# Substitutions in a minibinder against WcaF

The target is the putative acyl transferase WcaF from Pseudomonadota.

Target sequence: MGDDAVLYTLGDITIGAHAVISQKSYLCTGSHDYASQHFDINATPIVVGAKCWLATDVFVAPGVTIGDGTVVGARSSVFKSLPANVVCRGNPAVVTRERVEKVTP

Starting binder sequence: SANRLRVRLPGARVRLLFDGAVSIEAVIRVIASALGGSDEAYRAVRALFRRNPDLLERAYRERRVTETVTADGRTYRLEFAPD

Here is the predicted structure of the unmutated complex.
Amino acid sequence: MGDDAVLYTLGDITIGAHAVISQKSYLCTGSHDYASQHFDINATPIVVGAKCWLATDVFVAPGVTIGDGTVVGARSSVFKSLPANVVCRGNPAVVTRERVEKVTP
Amino acid sequence: SANRLRVRLPGARVRLLFDGAVSIEAVIRVIASALGGSDEAYRAVRALFRRNPDLLERAYRERRVTETVTADGRTYRLEFAPD
Repeated sequence: MGDDAVLYTLGDITIGAHAVISQKSYLCTGSHDYASQHFDINATPIVVGAKCWLATDVFVAPGVTIGDGTVVGARSSVFKSLPANVVCRGNPAVVTRERVEKVTP
Repeated sequence: SANRLRVRLPGARVRLLFDGAVSIEAVIRVIASALGGSDEAYRAVRALFRRNPDLLERAYRERRVTETVTADGRTYRLEFAPD
């Protein structure tokens, strides 16, 4: 009876066309304990836009949308949604510049 | 896009949604992340796709393909289907 509540995780992960996700990057779906206690019926999805490039060892928190064409530098931690066509890095990740070669849909 | 792929992990109640133009490597890495992201998880998911190089085409053709992956002492059921 109670085991189903413990198995719930955070919501869907959507990956757009041609996105590159490099080694050790982690798109976090949350923990069992937190999800079973406080997870309501409104899951918070992760969306990685088309032609994004997540470099090595990037963390993405639940509920984040990364706009099309955005590059996330190695070892960055993304806690807030990012606009399209930018380069971001850091912990927390912040926009550092516009992407030199813009990506169109 | 028109050809989205859905991968479900029923035991974890997680859905992964991929545009059809996403590379197999991206699919592998996202599934492995959903399994906890360990090196063993990554290797196990890569091995699944190596053993099943047309897995995604089969999922579109057959409407649902179920596979299992064992990593970190756990066995996960993965359901691949068109979205």

All structures and effects described here are computed, and none rests on a binding measurement.

## Step 1: A12G

The starting binder is the first template, the design against which a substitution is judged. Its loop residue A12 only grazes target Y8. The predicted consequence of A12G for complex formation is a loss. The variant has no reliable pose, so contacts cannot explain the result, although glycine may make the loop too flexible. A12 stays.

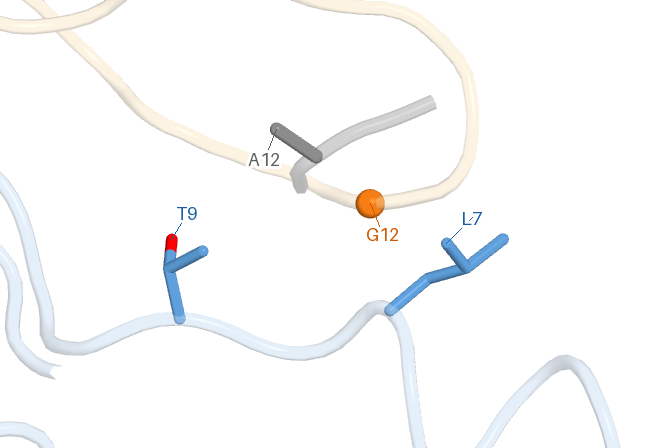
A12G laid onto the template's pose near target L7 and T9, with the old side chain in gray, the new residue in orange and target residues in blue. Each close-up shows one of several predicted models, with close polar atoms joined by dashes; the text counts only contacts that most of the models share.

## Step 2: R29N

R29, in binder helix 1, hydrogen-bonds to the backbone of target I21 and lies against I21, S22 and Q23. If R29N is made, the binder is predicted to bind better. N29 keeps the hydrogen bond and the contacts with I21 and S22, while binder A26 and V30 now also meet I21. The shorter polar side chain probably lets the helix settle closer. R29N enters the template.

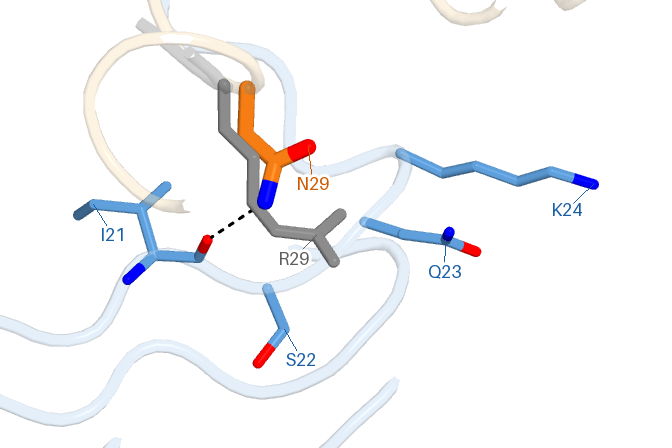
R29N with target I21, S22, Q23 and K24.

## Step 3: G37V

G37, in the binder loop after helix 1, makes no consistent contact with the target. The takeaway for G37V is that predicted binding improves greatly. V37 rests against target K24 and Y26, plausibly because its branched hydrocarbon suits the lysine stem and the aromatic ring. The pose also shifts. Binder R13 and R15 gain backbone hydrogen bonds with target G11, while binder R15, A26 and S33 lose their packing against target D12, I21 and Y26, respectively. G37V is carried forward.

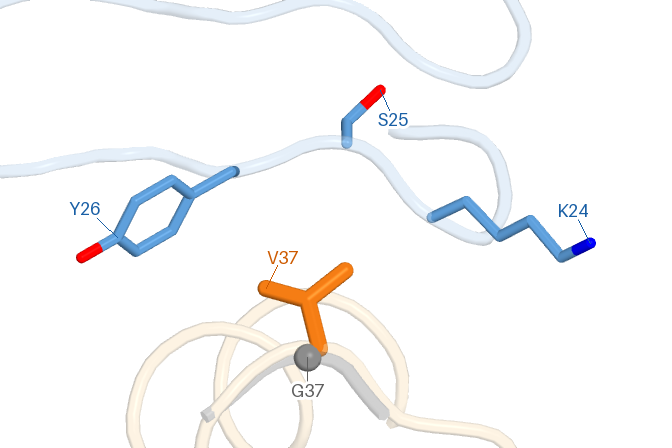
G37V with target K24, S25 and Y26.

## Step 4: D19A

D19, just after binder strand 2, forms a backbone hydrogen bond with target I15 and touches G16 and A17. With D19A in the binder, modelled affinity falls sharply. The backbone bond survives, but both packing contacts disappear, and binder A21 loses target A17. A methyl group may be too small to support this loop against the target. The template keeps D19.

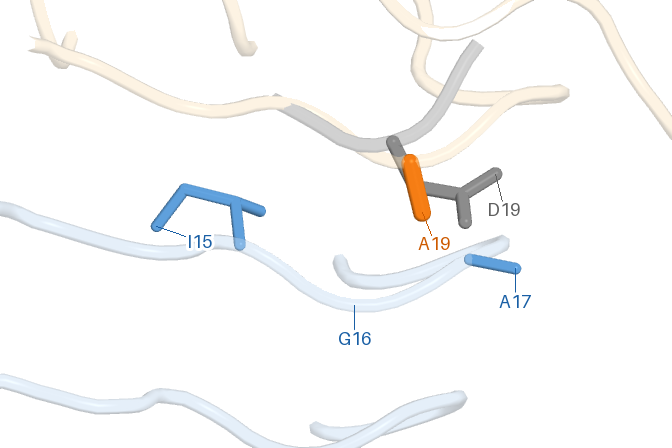
D19A with target I15, G16 and A17.

## Step 5: L16A

L16, in binder strand 2, sits against target I13. For complex formation, the computed consequence of L16A is a large loss. No dependable pose emerges. The likely cause is the removal of hydrophobic bulk that covers I13 where the binder and target strands pair. L16 is retained.

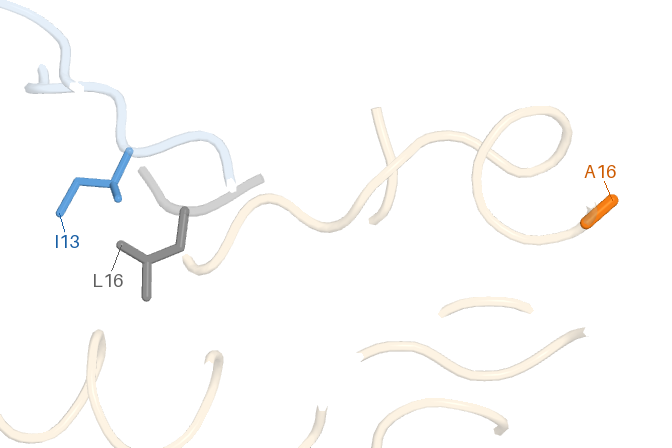
L16A laid onto the template's pose beside target I13.

## Step 6: L17R

Binder L17 pairs through its backbone with target I13 and I15, and its side chain leans on T14. If L17R is made, the binder is expected to bind much worse. R17 keeps the backbone bonds and forms a salt bridge with target D12, but gives up T14. Binder D19 gains a backbone bond with target A17 yet stops packing against G16 and A17, and binder A21 also loses A17. The new charge pair apparently cannot repay the lost packing, and L17 stays.

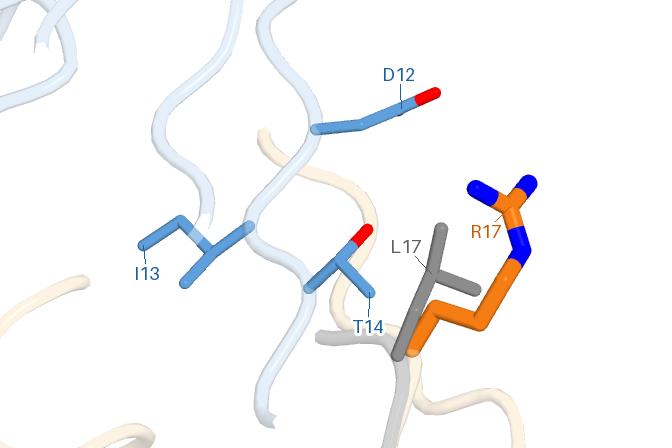
L17R with target D12, I13 and T14.

## Step 7: A26T

A26, in binder helix 1, makes only glancing contact with target A19 and I21. The result for A26T is that predicted binding improves. T26 hydrogen-bonds to the backbone of both residues and packs against I21. Threonine seems to suit this target loop because it offers a hydroxyl to the exposed backbone and a methyl group to the isoleucine. A26T joins the template.

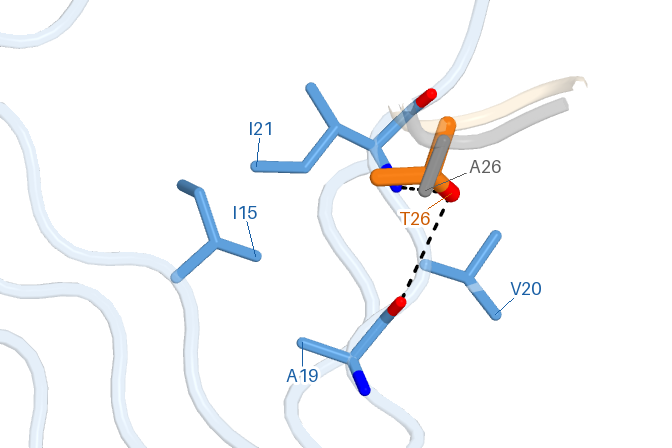
A26T with target I15, A19, V20 and I21.

## Step 8: R13L

R13, in binder strand 2, lies against target Y8 and L10 and shares a backbone hydrogen bond with target G11. When R13L is introduced, computed affinity drops steeply. The binder adopts a different pose, in which L13 meets target I15. A hydrophobic side chain here may favor a competing arrangement over the original strand pairing. The template is unchanged.

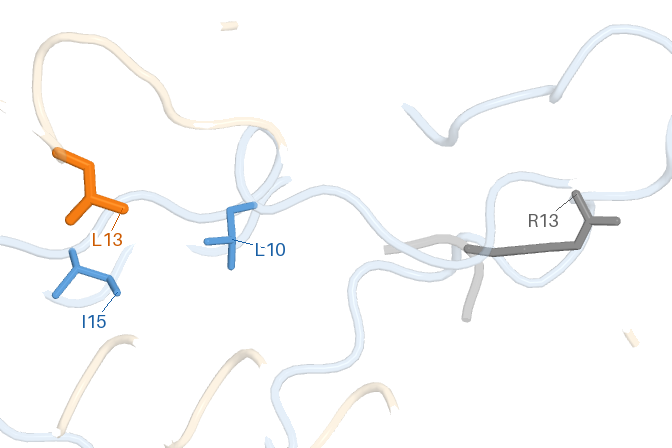
R13L with target L10 and I15, with the template binder laid onto the new pose.

## Step 9: R8E

R8, in binder strand 1, just brushes target L10. R8E makes no appreciable difference to predicted complex formation. E8 packs against L10, but neither this contact nor the reversed charge changes the outcome, which suggests a peripheral position. The template keeps R8.

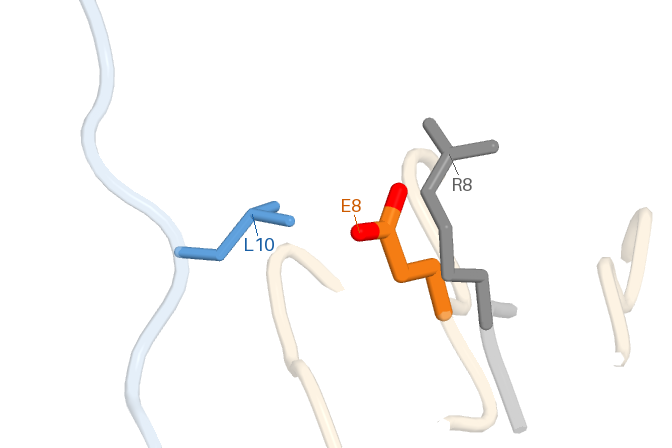
R8E with target L10.

## Step 10: R13W

This substitution places a large aromatic ring at binder position 13, where arginine touches target Y8 and L10 and pairs with the backbone of target G11. With R13W, the binder is predicted to bind far worse. It cannot be placed with confidence, so there are no new contacts to interpret. Taken with R13L, the result suggests that this site tolerates bulky hydrophobic groups poorly. R13 stays.

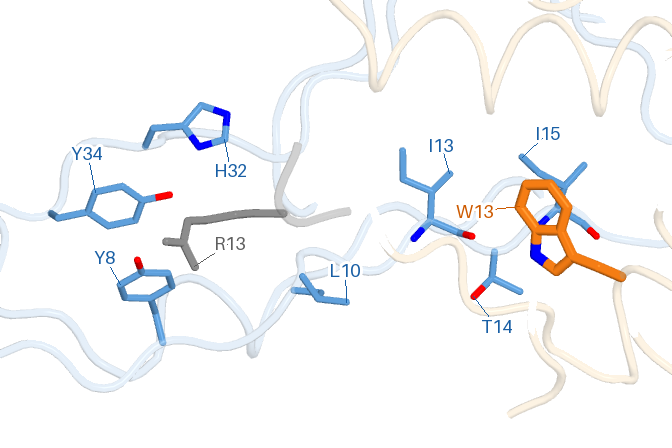
R13W laid onto the template's pose, with target residues including Y8, L10, H32 and Y34.

## Step 11: D19M

Methionine replaces binder D19, which contacts target G16 and A17 and bonds to the backbone of I15. The takeaway for D19M is that modelled binding holds steady. M19 keeps the backbone bond and packs against target T14 instead. Binder A21 loses its packing with target A17 and H18, and binder V22 loses I15. The new contact may offset these losses, and a negative charge appears unnecessary here. D19 remains in the template.

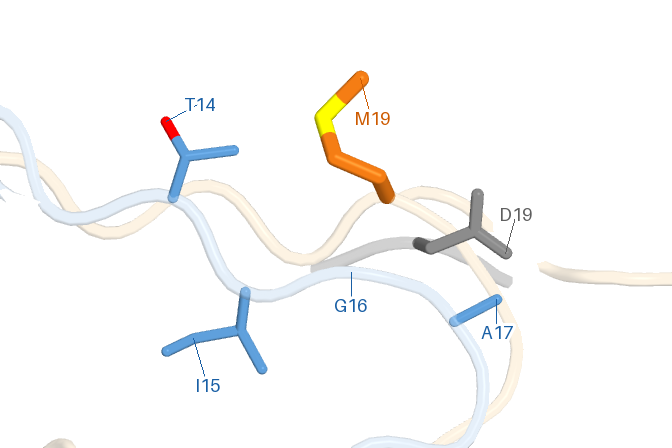
D19M with target T14, I15, G16 and A17.

## Step 12: F18W

F18, in binder strand 2, rests against target I15. When F18W is put into the binder, predicted affinity falls greatly. W18 finds no stable contact, and the pose shifts. Binder R13 gains a salt bridge with target D12, but binder R13 and R15 lose their backbone bonds to target G11, and binder L16 leaves target I13. The larger ring probably fits poorly and displaces the strand. F18 is retained.

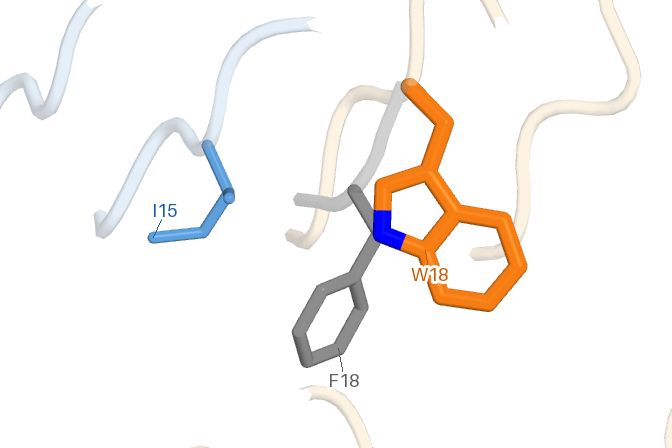
F18W with target I15.

## Step 13: D19Y

Tyrosine takes the place of binder D19, next to target I15, G16 and A17. The predicted consequence of D19Y for the complex is a large loss. Y19 touches target T14 and forms backbone bonds with I15 and A17, while binder A21 stops packing against A17 and H18. These changes resemble those of the tolerated methionine, so contacts alone do not explain the difference. The loop may accommodate a rigid ring less easily than a flexible chain. D19 stays.

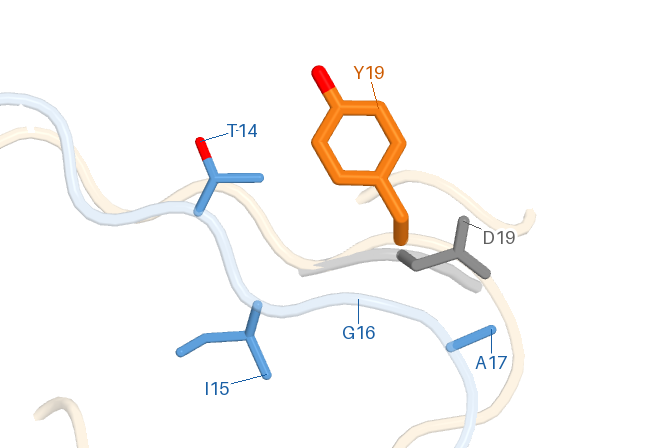
D19Y with target T14, I15, G16 and A17.

## Step 14: R13S

Serine removes most of the binder R13 side chain, which lies along target Y8 and L10. If R13S is made, the binder is expected to bind about equally well. S13 loses that packing but keeps the backbone bond with target G11, and its backbone gains a hydrogen bond to target S31. Strand pairing thus seems to matter more here than the reach of arginine. The substitution is not carried forward.

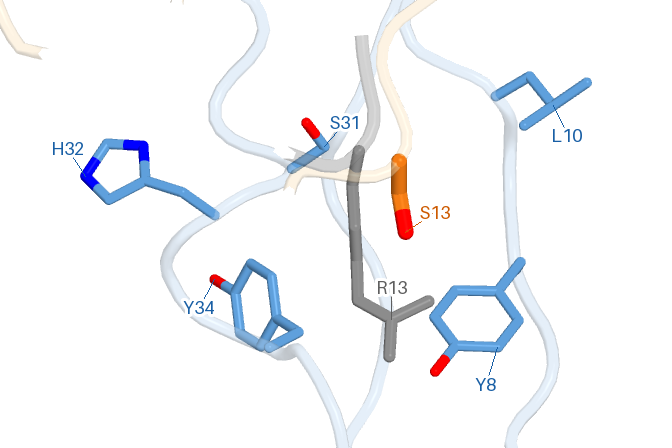
R13S with target Y8, L10, S31, H32 and Y34.

## Step 15: R13K

Lysine preserves the positive charge of binder R13, the residue that contacts target Y8, L10 and G11. The result for R13K is that computed binding is essentially unchanged. K13 retains only the backbone bond with G11. As with serine, a polar side chain appears compatible with the pairing even without packing against Y8 and L10. The template keeps R13.

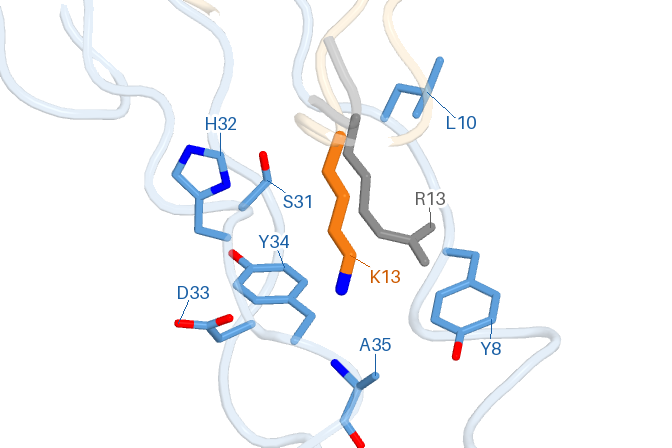
R13K with target residues including Y8, L10, S31 and H32.

## Step 16: L16V

Valine shortens binder L16, the strand residue that covers target I13. With L16V in the binder, predicted affinity holds. V16 still reaches I13. Binder L17 loses target T14, and binder D19 trades its packing against G16 and A17 for a backbone bond with A17. Set beside L16A, this suggests that a branched hydrophobic side chain suffices where a methyl group does not. L16 remains.

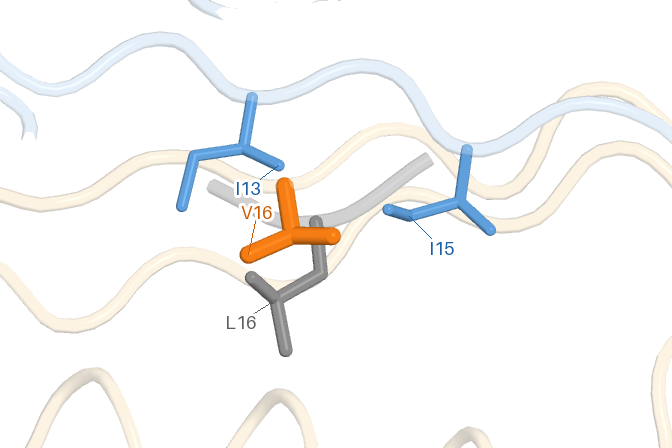
L16V with target I13 and I15.

## Step 17: R8W

Tryptophan replaces binder R8, which has only marginal contact with target L10. The modelled consequence of R8W for complex formation is negligible. W8 lies against target L7, with no evident benefit. Basic, acidic and aromatic residues all perform alike here, consistent with a site at the rim of the interface. R8 stays.

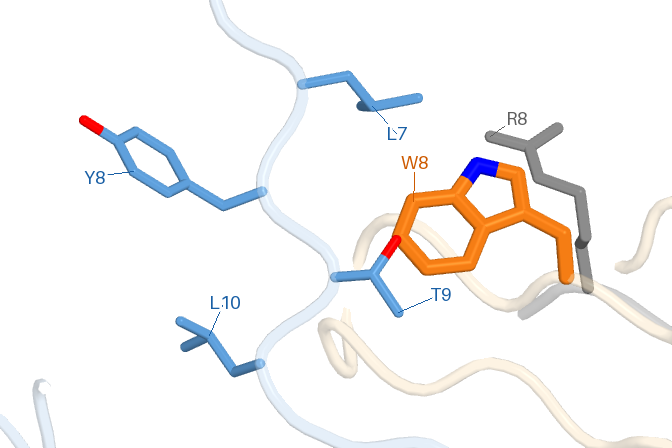
R8W with target L7, Y8, T9 and L10.

## Step 18: A21S

Binder loop residue A21 touches target A17 and H18 and shares a backbone hydrogen bond with H18. If A21S is made, the binder is predicted to bind about as well as the template. S21 packs against H18 and hydrogen-bonds to its backbone but no longer meets A17, and binder T26 loses its bond to target A19. The hydroxyl seems to rearrange local contacts without net gain. A21 is kept.

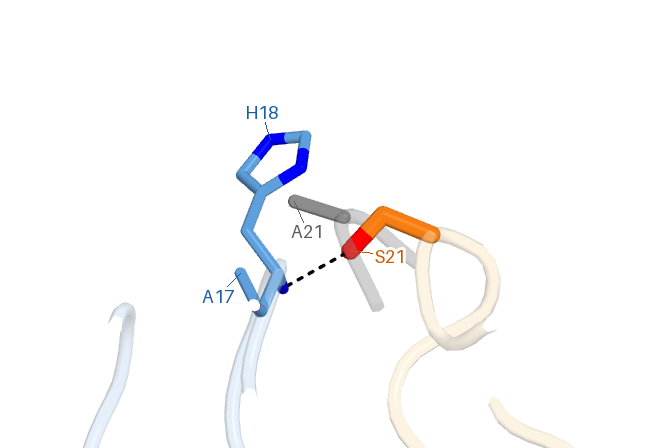
A21S with target A17 and H18.

## The resulting design

The best design in the series carries A26T, R29N and G37V. It is predicted to bind far better than the starting binder, and its interface is modelled with confidence.

Final binder sequence: SANRLRVRLPGARVRLLFDGAVSIETVINVIASALGVSDEAYRAVRALFRRNPDLLERAYRERRVTETVTADGRTYRLEFAPD

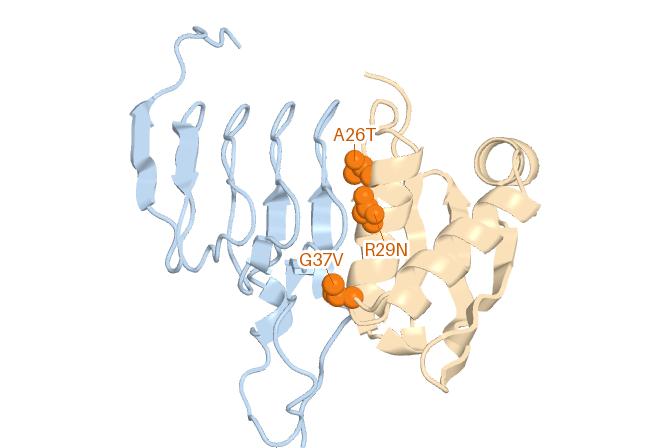
The whole final complex, with the target in pale blue, the binder in pale orange and the side chains of T26, N29 and V37 as orange spheres.

## What the predictions favor against WcaF

The predictions favor a binder strand that pairs with target G11, I13 and I15 through the backbone of binder positions 13, 15, 17 and 19, with binder R15 forming a salt bridge to target D12. Hydrophobic side chains of suitable size support this pairing: leucine or valine at binder position 16 against target I13, leucine at 17 against T14, and phenylalanine at 18 against I15. Binder position 13 does best with a polar residue (arginine, lysine or serine), and position 19 with aspartate or methionine.

Along binder helix 1, compact polar side chains are favored, with T26 and N29 bonding to the backbone of the target loop around I21. Just beyond the helix, valine at binder position 37 supplies a hydrophobic contact with target K24 and Y26 and gives the largest predicted gain. Binder position 8 is permissive, and position 21 accepts alanine or serine.

In the binder, the predictions disfavor glycine at 12, bulky hydrophobic residues at 13, alanine at 16 or 19, arginine at 17, tryptophan at 18 and tyrosine at 19. An extra salt bridge to target D12 does not appear to compensate for disturbed packing along the paired strands.